# Side-chain swaps in a nanobody against a Bacteroidota response regulator

Target, a response regulator from Bacteroidota: MANEDKKIFICDDDQGILDVLEIILESQGYMIFKEIDSTLLFNKLKEEKGDLLLLDLWMPVLSGHELINIIRKDPQTKKLPIIVLSASRNEKDMALNAGANQFISKPFDMDEIITSVEKIIK

Starting nanobody (numbered sequentially, not by an antibody scheme): EVQLVESGGGLVQAGGSLRLSCAASGRTDSITSMGWFRQAPGKERTFVARIGWSDGSTYYADSVKGRFTISRDNAKNTVYLQMNSLKPEDTAIYYCAAKTLDPSLIIADYWGQGTQVTVSS

Structure prediction before any mutation:
């Protein structure tokens, strides 16, 4: 499939959500890297070059927009496409201002995530 | 859909304790985790604590570790936040939140209306 070389990182503090997103996106041919701990994500992004980050903003410690800022400042990761997943318009504005490429509003279904990933990762 | 109702907020002196409750109703079988966030005046909403629904795992913000405890009632869809050794900087509106994944694989978040906690010096 055209997606076989594409690596997607998913960061969410809920293991069940990570597992479902992995199954769905692997069915589309992507290679998936899950991270439940947002404080470990940035180092993993530098160790393994990714093609897309799916980032849930309901996470502990490091807020989603702070994490996006860190990613955008590092030469190895500054161009990484980032889709944020959020329930709030305020979080959308903060994430996009920090450098996210797209925002998906909760609630969302699997067709929405598949379509959004396909559009940005080409 | 899930409805969340917080209770137990109030005014307390520094060093005191307070217990917040969050009752979930509606499609509670879809809940995968619940937690607490707080928002101080003029600040963004920040994470406080969460508890995973199936595994009971807990996670805390560094600013509250050792002082706050999140727990749940196994027989009810209720989550608690026991807040001990309260400081004036803990003053905020505390919001209950739930993550859900329903059988149709729809991912959603739900939020309560919040309960005020004020810690006086």
């Amino acid at each position: 499939m055209a997606n076989e070389d594409k690596k997607i990182f998913i960061c969410d503090d809920d293991q069940g959500i990570l597992d479902v997103l992995e199954i769905i996106l692997e069915s589309q041919g992507y290679m998936i890297f899950k991270e439940i701990d947002s404080t470990l994500l940035f180092n993993k992004l530098k160790e393994e070059k990714g093609d897309l980050l799916l980032l849930d903003l309901w996470m502990p410690v490091l807020s989603g927009h702070e994490l996006i800022n860190i990613i955008r400042k590092d030469p190895q990761t500054k161009k990484l496409p980032i889709i944020v997943l959020s329930a709030s318009r305020n979080e959308k504005d903060m994430a996009l201002n920090a450098g996210a490429n797209q925002f998906i509003s909760k609630p969302f279904d699997m067709d929405e995530i598949i379509t959004s990933v396909e559009k940005i990762i080409k | 859909e899930v409805q969340l109702v917080e209770s137990g907020g109030g005014l307390v002196q520094a060093g005191g304790s307070l217990r917040l409750s969050c009752a979930a109703s509606g499609r509670t079988d879809s809940i995968t985790s619940m937690g607490w966030f707080r928002q101080a005046p003029g600040k963004e909403r920040t994470f406080v604590a969460r508890i995973g629904w199936s595994d009971g795992s807990t996670y805390y913000a560094d600013s509250v570790k050792g002082r706050f405890t999140i727990s749940r009632d196994n027989a009810k869809n209720t989550v608690y936040l026991q807040m001990n050794s309260l400081k004036p900087e803990d003053t905020a509106i505390y919001y209950c939140a739930a993550k859900t994944l329903d059988p149709s694989l729809i991912i959603a978040d739900y939020w309560g209306q919040g309960t005020q906690v004020t810690v006086s010096s």

All structures and binding outcomes here were computed, not measured.

1. The first mutant made the swaps R50->L, A98->T and L105->M in the starting nanobody and was predicted to diminish binding. In CDR2, R50 had formed a salt bridge with target D13 and a hydrogen bond to its backbone; leucine gave these up and lay against target W58 and P60. In CDR3, M105 kept the contacts with target V20 and M110 and added I24, while position 98 only grazed target W58 either way. Losing the charge pair seemed the likeliest cost, though no swap was isolated. The starting design remained the incumbent.

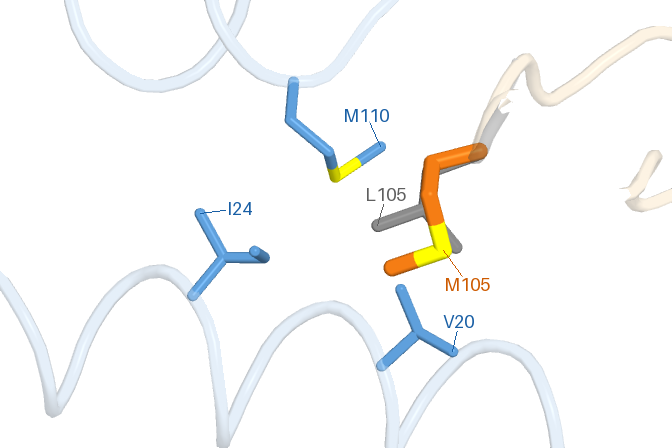
L105->M beside target V20, I24 and M110, with the old side chain in gray, the new one in orange and target residues in blue. Dashes in these pictures mark polar contacts in a single prediction; only those that persist from model to model count as bonds in the text.

2. The CDR3 swaps L101->I, I106->T and A108->S were together expected to help. L101 had rested against target V20, whereas isoleucine reached G16 and I17 of that helix as well. The other swaps loosened contacts with a target loop, at D109 for binder position 106 and at P107 for position 108. Isoleucine, which branches closer to the backbone, may have fitted the helix better, but the gain belonged to the whole set. This mutant became the incumbent.

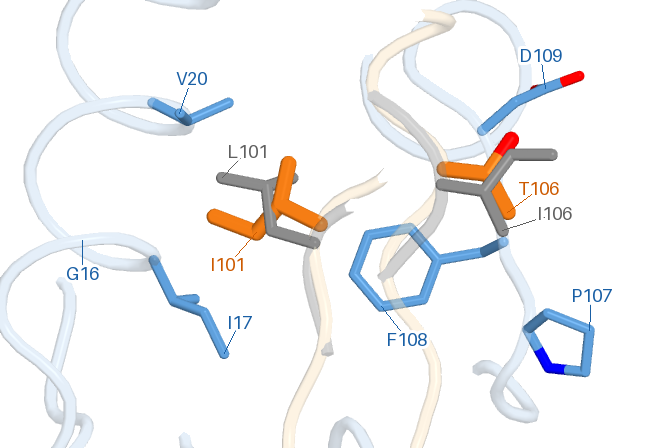
L101->I and I106->T with target G16, I17, V20 and P107 to D109.

3. Pairing T32->S in CDR1 with D109->S in CDR3 was predicted to boost binding. Position 32 kept its hydrogen bond to target D14. Binder D109 had touched target A87 and formed a salt bridge with K106, but also sat near the negative charge of target D56. Serine hydrogen-bonded to K106 without carrying a charge, so relief of repulsion may have outweighed the lost bridge. Elsewhere, binder E44 gained a hydrogen bond to target H65 and left M94, and binder I107 lost contact with target K106. Both swaps were carried forward.

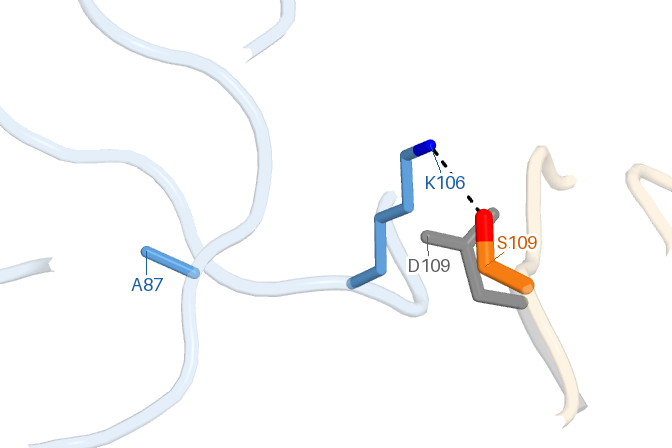
D109->S next to target A87 and K106.

4. A mutant with S32->T, R50->K and K99->N was expected to hurt badly. In CDR3, K99 had formed salt bridges with target D12, D13 and D56. The shorter, neutral asparagine lost them all, though it hydrogen-bonded to target D14. K50 kept the hydrogen bond to the backbone of target D13 but not the salt bridge, and T32 still bonded to D14. Binder Y59, I101 and L105 also lost contact with target P60, G16 and V20, respectively. Leaving the acidic cluster without positive partners probably did most of the harm. The incumbent stood.

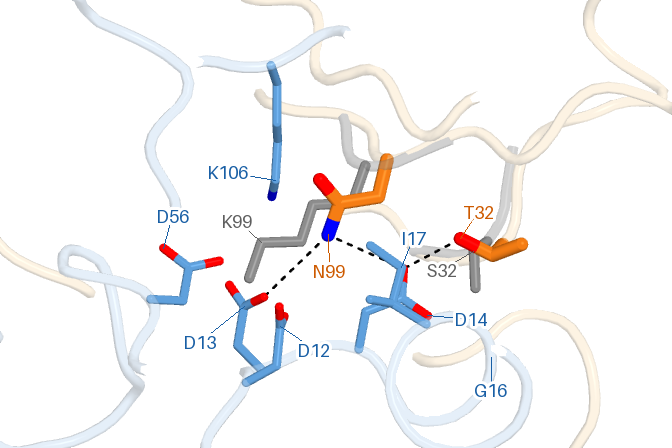
K99->N and S32->T among target residues including D12, D13, D14 and D56.

5. S33->A in CDR1 and S109->P in CDR3 were predicted to diminish binding sharply. The serines had hydrogen-bonded to target D14 and K106, respectively. The mutant could not be placed reliably on the target, so its contacts were unknown. Both swaps removed a hydroxyl, and proline might also have distorted the CDR3 backbone. Neither was kept.

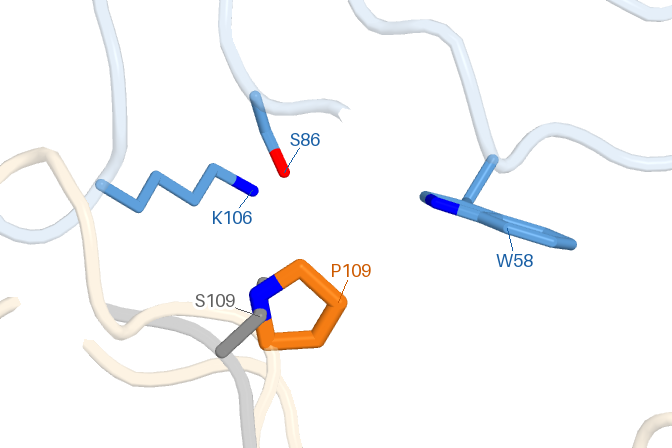
S109->P laid onto the incumbent's pose, near target W58, S86 and K106.

6. With G35->S in CDR1 and G52->S in CDR2, the prediction was a boost in binding. Neither position made lasting contact with the target, before or after. The only gain appeared elsewhere, where binder S108 settled against target P107, so the contacts did little to explain the result. Serine is less flexible than glycine and might have steadied the binding loops. The mutant took over as the incumbent.

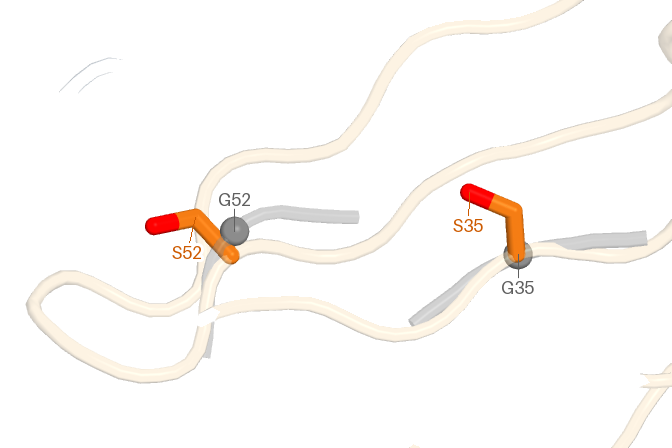
G35->S and G52->S, with no target residue near enough to be drawn.

7. The CDR3 set L105->V, I107->D and S108->N was expected to hurt severely. In the incumbent, L105 lay against target V20, I24 and M110, and S108 against P107. Binder I107 nestled among target I17, L21 and F108, with a main-chain hydrogen bond to F108. No trustworthy arrangement emerged for the mutant. Burying a charged aspartate in that hydrophobic patch would be costly and was a plausible cause, though the other swaps could have contributed. The incumbent was unchanged.

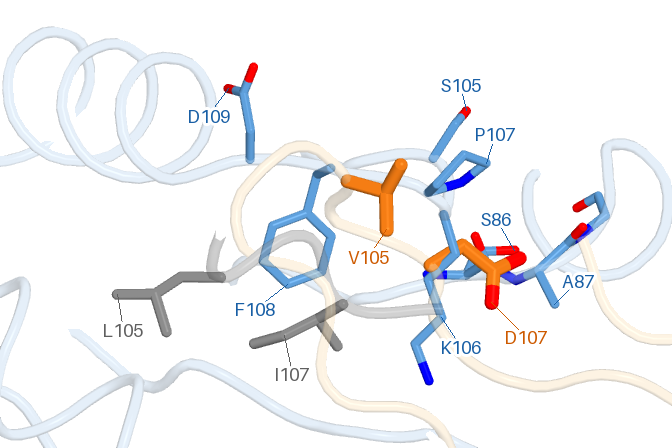
I107->D and L105->V laid onto the incumbent's pose, with target S86 to S88 and S105 to D109.

8. Combining S32->N with I107->M was predicted to diminish binding. N32 kept the hydrogen bond to target D14 and added close contact with it. M107 preserved the main-chain bond to target F108 and still touched L21 and F108, but traded I17 for V20. Flexible, unbranched methionine may have filled this patch less snugly than isoleucine, although a cost from asparagine could not be excluded. The mutant was set aside.

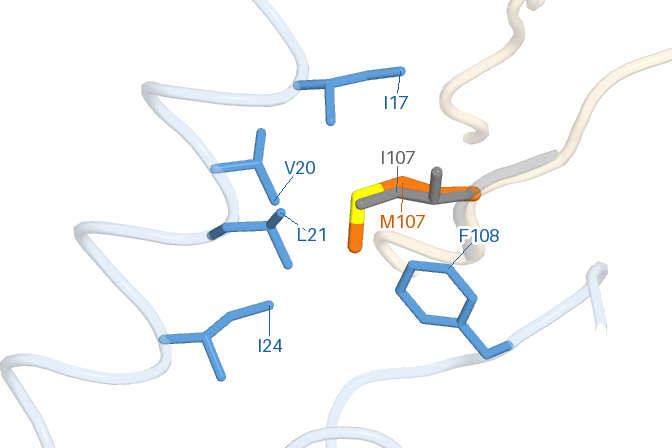
I107->M against target I17, V20, L21, I24 and F108.

9. I107->W together with S109->E was expected to hurt greatly. Tryptophan retained the contacts of isoleucine and extended to target V20 and D109. Binder E109 touched target A87 and formed a salt bridge with K106, but brought negative charge back near target D56. Elsewhere, binder K99 came close to the like-charged target K106, I101 lost target G16, and L105 lost target V20 while gaining a main-chain bond to M110. Repulsion, or displacement of CDR3 by the bulky ring, may have outweighed the added contacts. The incumbent was retained.

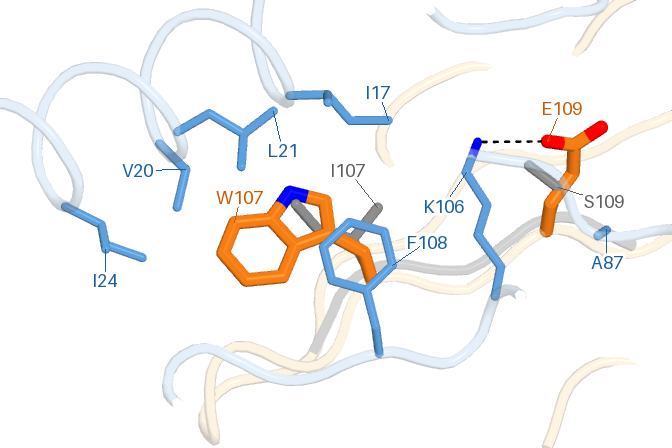
I107->W and S109->E with target residues including I17, L21, A87, K106 and F108.

10. For I101->T with L105->V, binding was predicted to diminish steeply. T101 held on to target V20 but lost G16 and I17. V105 no longer reached target V20 or I24 and only brushed F108, D109 and M110. Both swaps took nonpolar surface away from the target's helical face, which suggested that it needed longer hydrophobic side chains. Both were dropped.

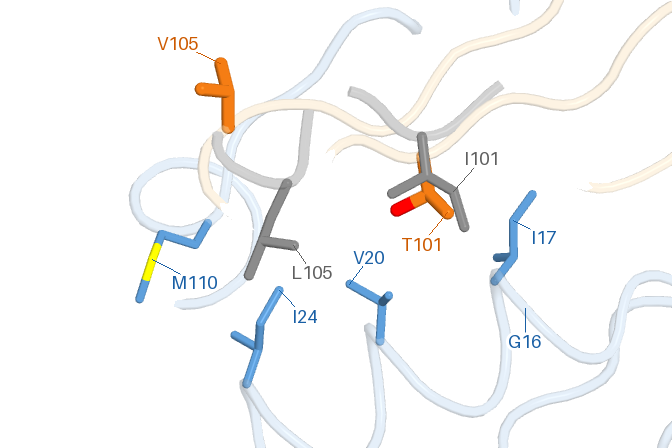
L105->V and I101->T facing target G16, I17, V20, I24 and M110.

11. The mutant carrying K99->H and L105->V was expected to hurt binding heavily. The swaps replaced the lysine that bridged target D12, D13 and D56 and the leucine that covered target V20, I24 and M110. The modelled complex was too uncertain to show new contacts. Histidine, shorter than lysine and mostly uncharged at neutral pH, would probably serve the acidic cluster poorly, and valine may again have fallen short of the helix. The incumbent stayed.

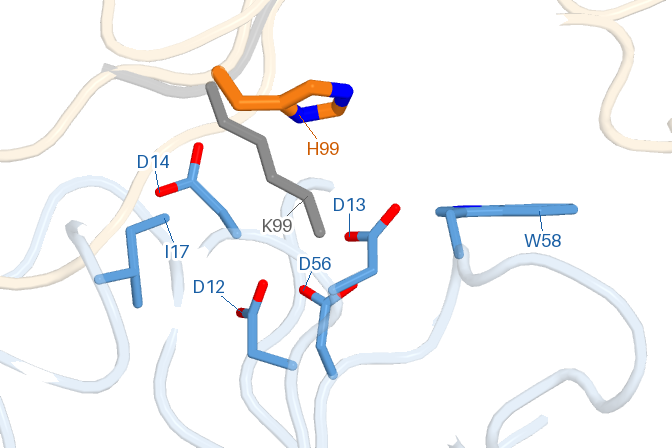
K99->H laid onto the incumbent's pose, among target D12, D13, D14, I17, D56 and W58.

12. S32->Y and I107->M were predicted to diminish binding by a wide margin. S32 had hydrogen-bonded to target D14, and I107 had sat against target I17, L21 and F108; the mutant found no dependable placement. The same methionine had fared less badly alongside N32 in mutant 8, which pointed to tyrosine as the added burden. Its ring may have been too large for a site that had accommodated serine, threonine and asparagine. The swaps were discarded.

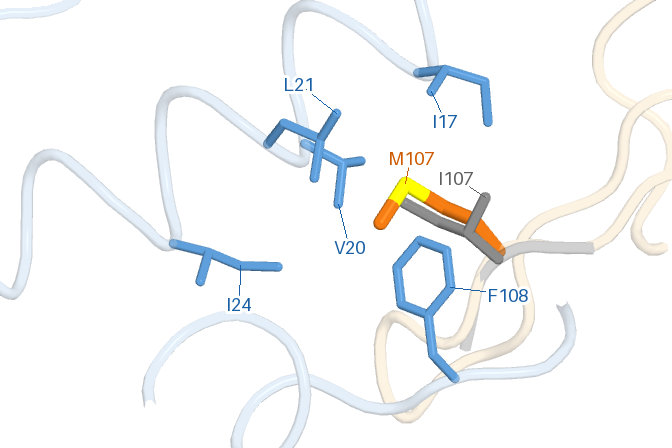
I107->M shown with target I17, V20, L21, I24 and F108.

13. Making R50->I, Y59->S and L105->A together was expected to hurt a great deal. I50 still touched target D13 but lost the salt bridge and hydrogen bond. Also in CDR2, S59 gave up the contact that the tyrosine had made with target P60. A105 merely skimmed the hydrophobic surface that leucine had covered, and binder T106 and S108 came away from target P107. The damage was probably spread across both loops. The incumbent held.

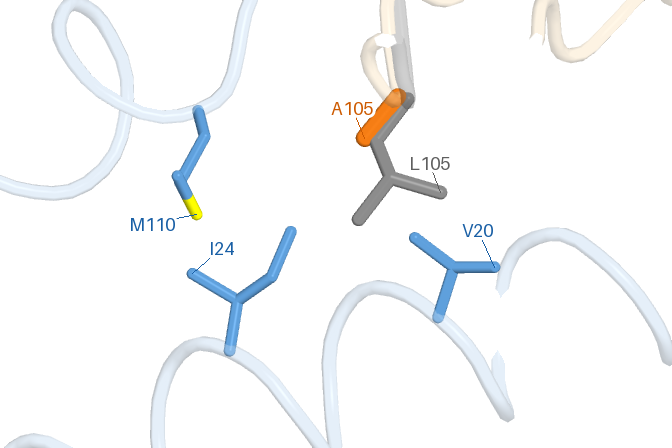
L105->A opposite target V20, I24 and M110.

14. S33->R paired with S109->W was predicted to diminish binding strongly. The serines had hydrogen-bonded to target D14 and K106, and the mutant's position was too uncertain to say what replaced those bonds. Arginine might seem suited to an acidic neighbourhood, but either large side chain could have crowded the interface. Taken with mutant 5, the result suggested that at least one of these sites depended on a small hydrogen-bonding residue. Neither swap went forward.

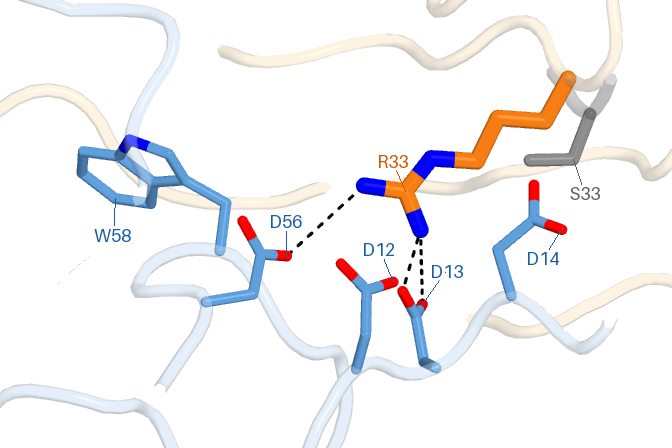
S33->R near target D12, D13, D14, D56 and W58.

15. The swaps I101->V and I107->W were expected to hurt markedly. I101 had spanned target G16, I17 and V20, beside the contacts of I107 with target I17, L21 and F108. No reliable complex was obtained for the mutant. Valine may have covered less of the helix and tryptophan may have been too bulky, as suspected in mutant 9, but their effects could not be separated. The incumbent was kept.

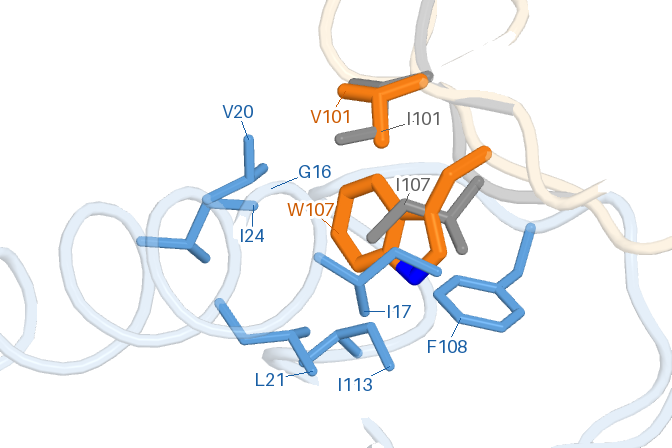
I107->W and I101->V with target residues including G16, I17, V20, L21 and F108.

The best design overall was mutant 6, which carried T32->S, G35->S, G52->S, L101->I, I106->T, A108->S and D109->S. Its interface was modelled with confidence, and it was predicted to bind far better than the starting nanobody.

Final sequence: EVQLVESGGGLVQAGGSLRLSCAASGRTDSISSMSWFRQAPGKERTFVARISWSDGSTYYADSVKGRFTISRDNAKNTVYLQMNSLKPEDTAIYYCAAKTIDPSLTISSYWGQGTQVTVSS

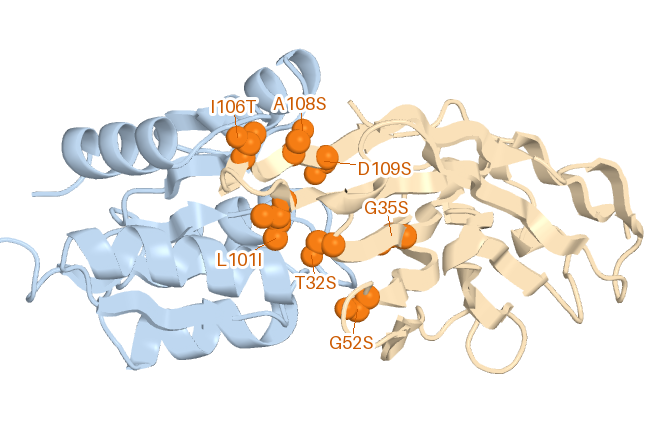
The whole final complex, with the target in pale blue, the binder in pale orange and the side chains that differ from the start as orange spheres.

Against this target, the predictions favored positive charge at the acidic cluster: a binder lysine at 99 reaching target D12, D13 and D56, and an arginine at 50 pairing with D13. Around them, small, neutral hydrogen-bonding side chains did best, with serines at 32 and 33 facing target D14 and a serine at 109 facing target K106.

For the target's hydrophobic face, they favored medium-sized aliphatic residues in CDR3. These were isoleucine at 101 over target G16, I17 and V20, leucine at 105 over V20, I24 and M110, and isoleucine at 107 among I17, L21 and F108, with its main chain bonded to F108. Binder F37, R45 and W111 met target W58, and binder F47 and Y59 met target P60, though of these only Y59 was ever swapped. Serines at binder positions 35 and 52 were favored as a pair despite making no steady contact.

Because every mutant combined swaps, the things to avoid were inferred from groups. The predictions disfavored designs that gave up the salt bridges at binder positions 50 or 99, shortened 101 or 105, or put a charged, flexible or bulky residue at 107. They also went against large side chains at 32, 33 or 109, and against an acid at 109, where a salt bridge to target K106 came with a like charge beside target D56.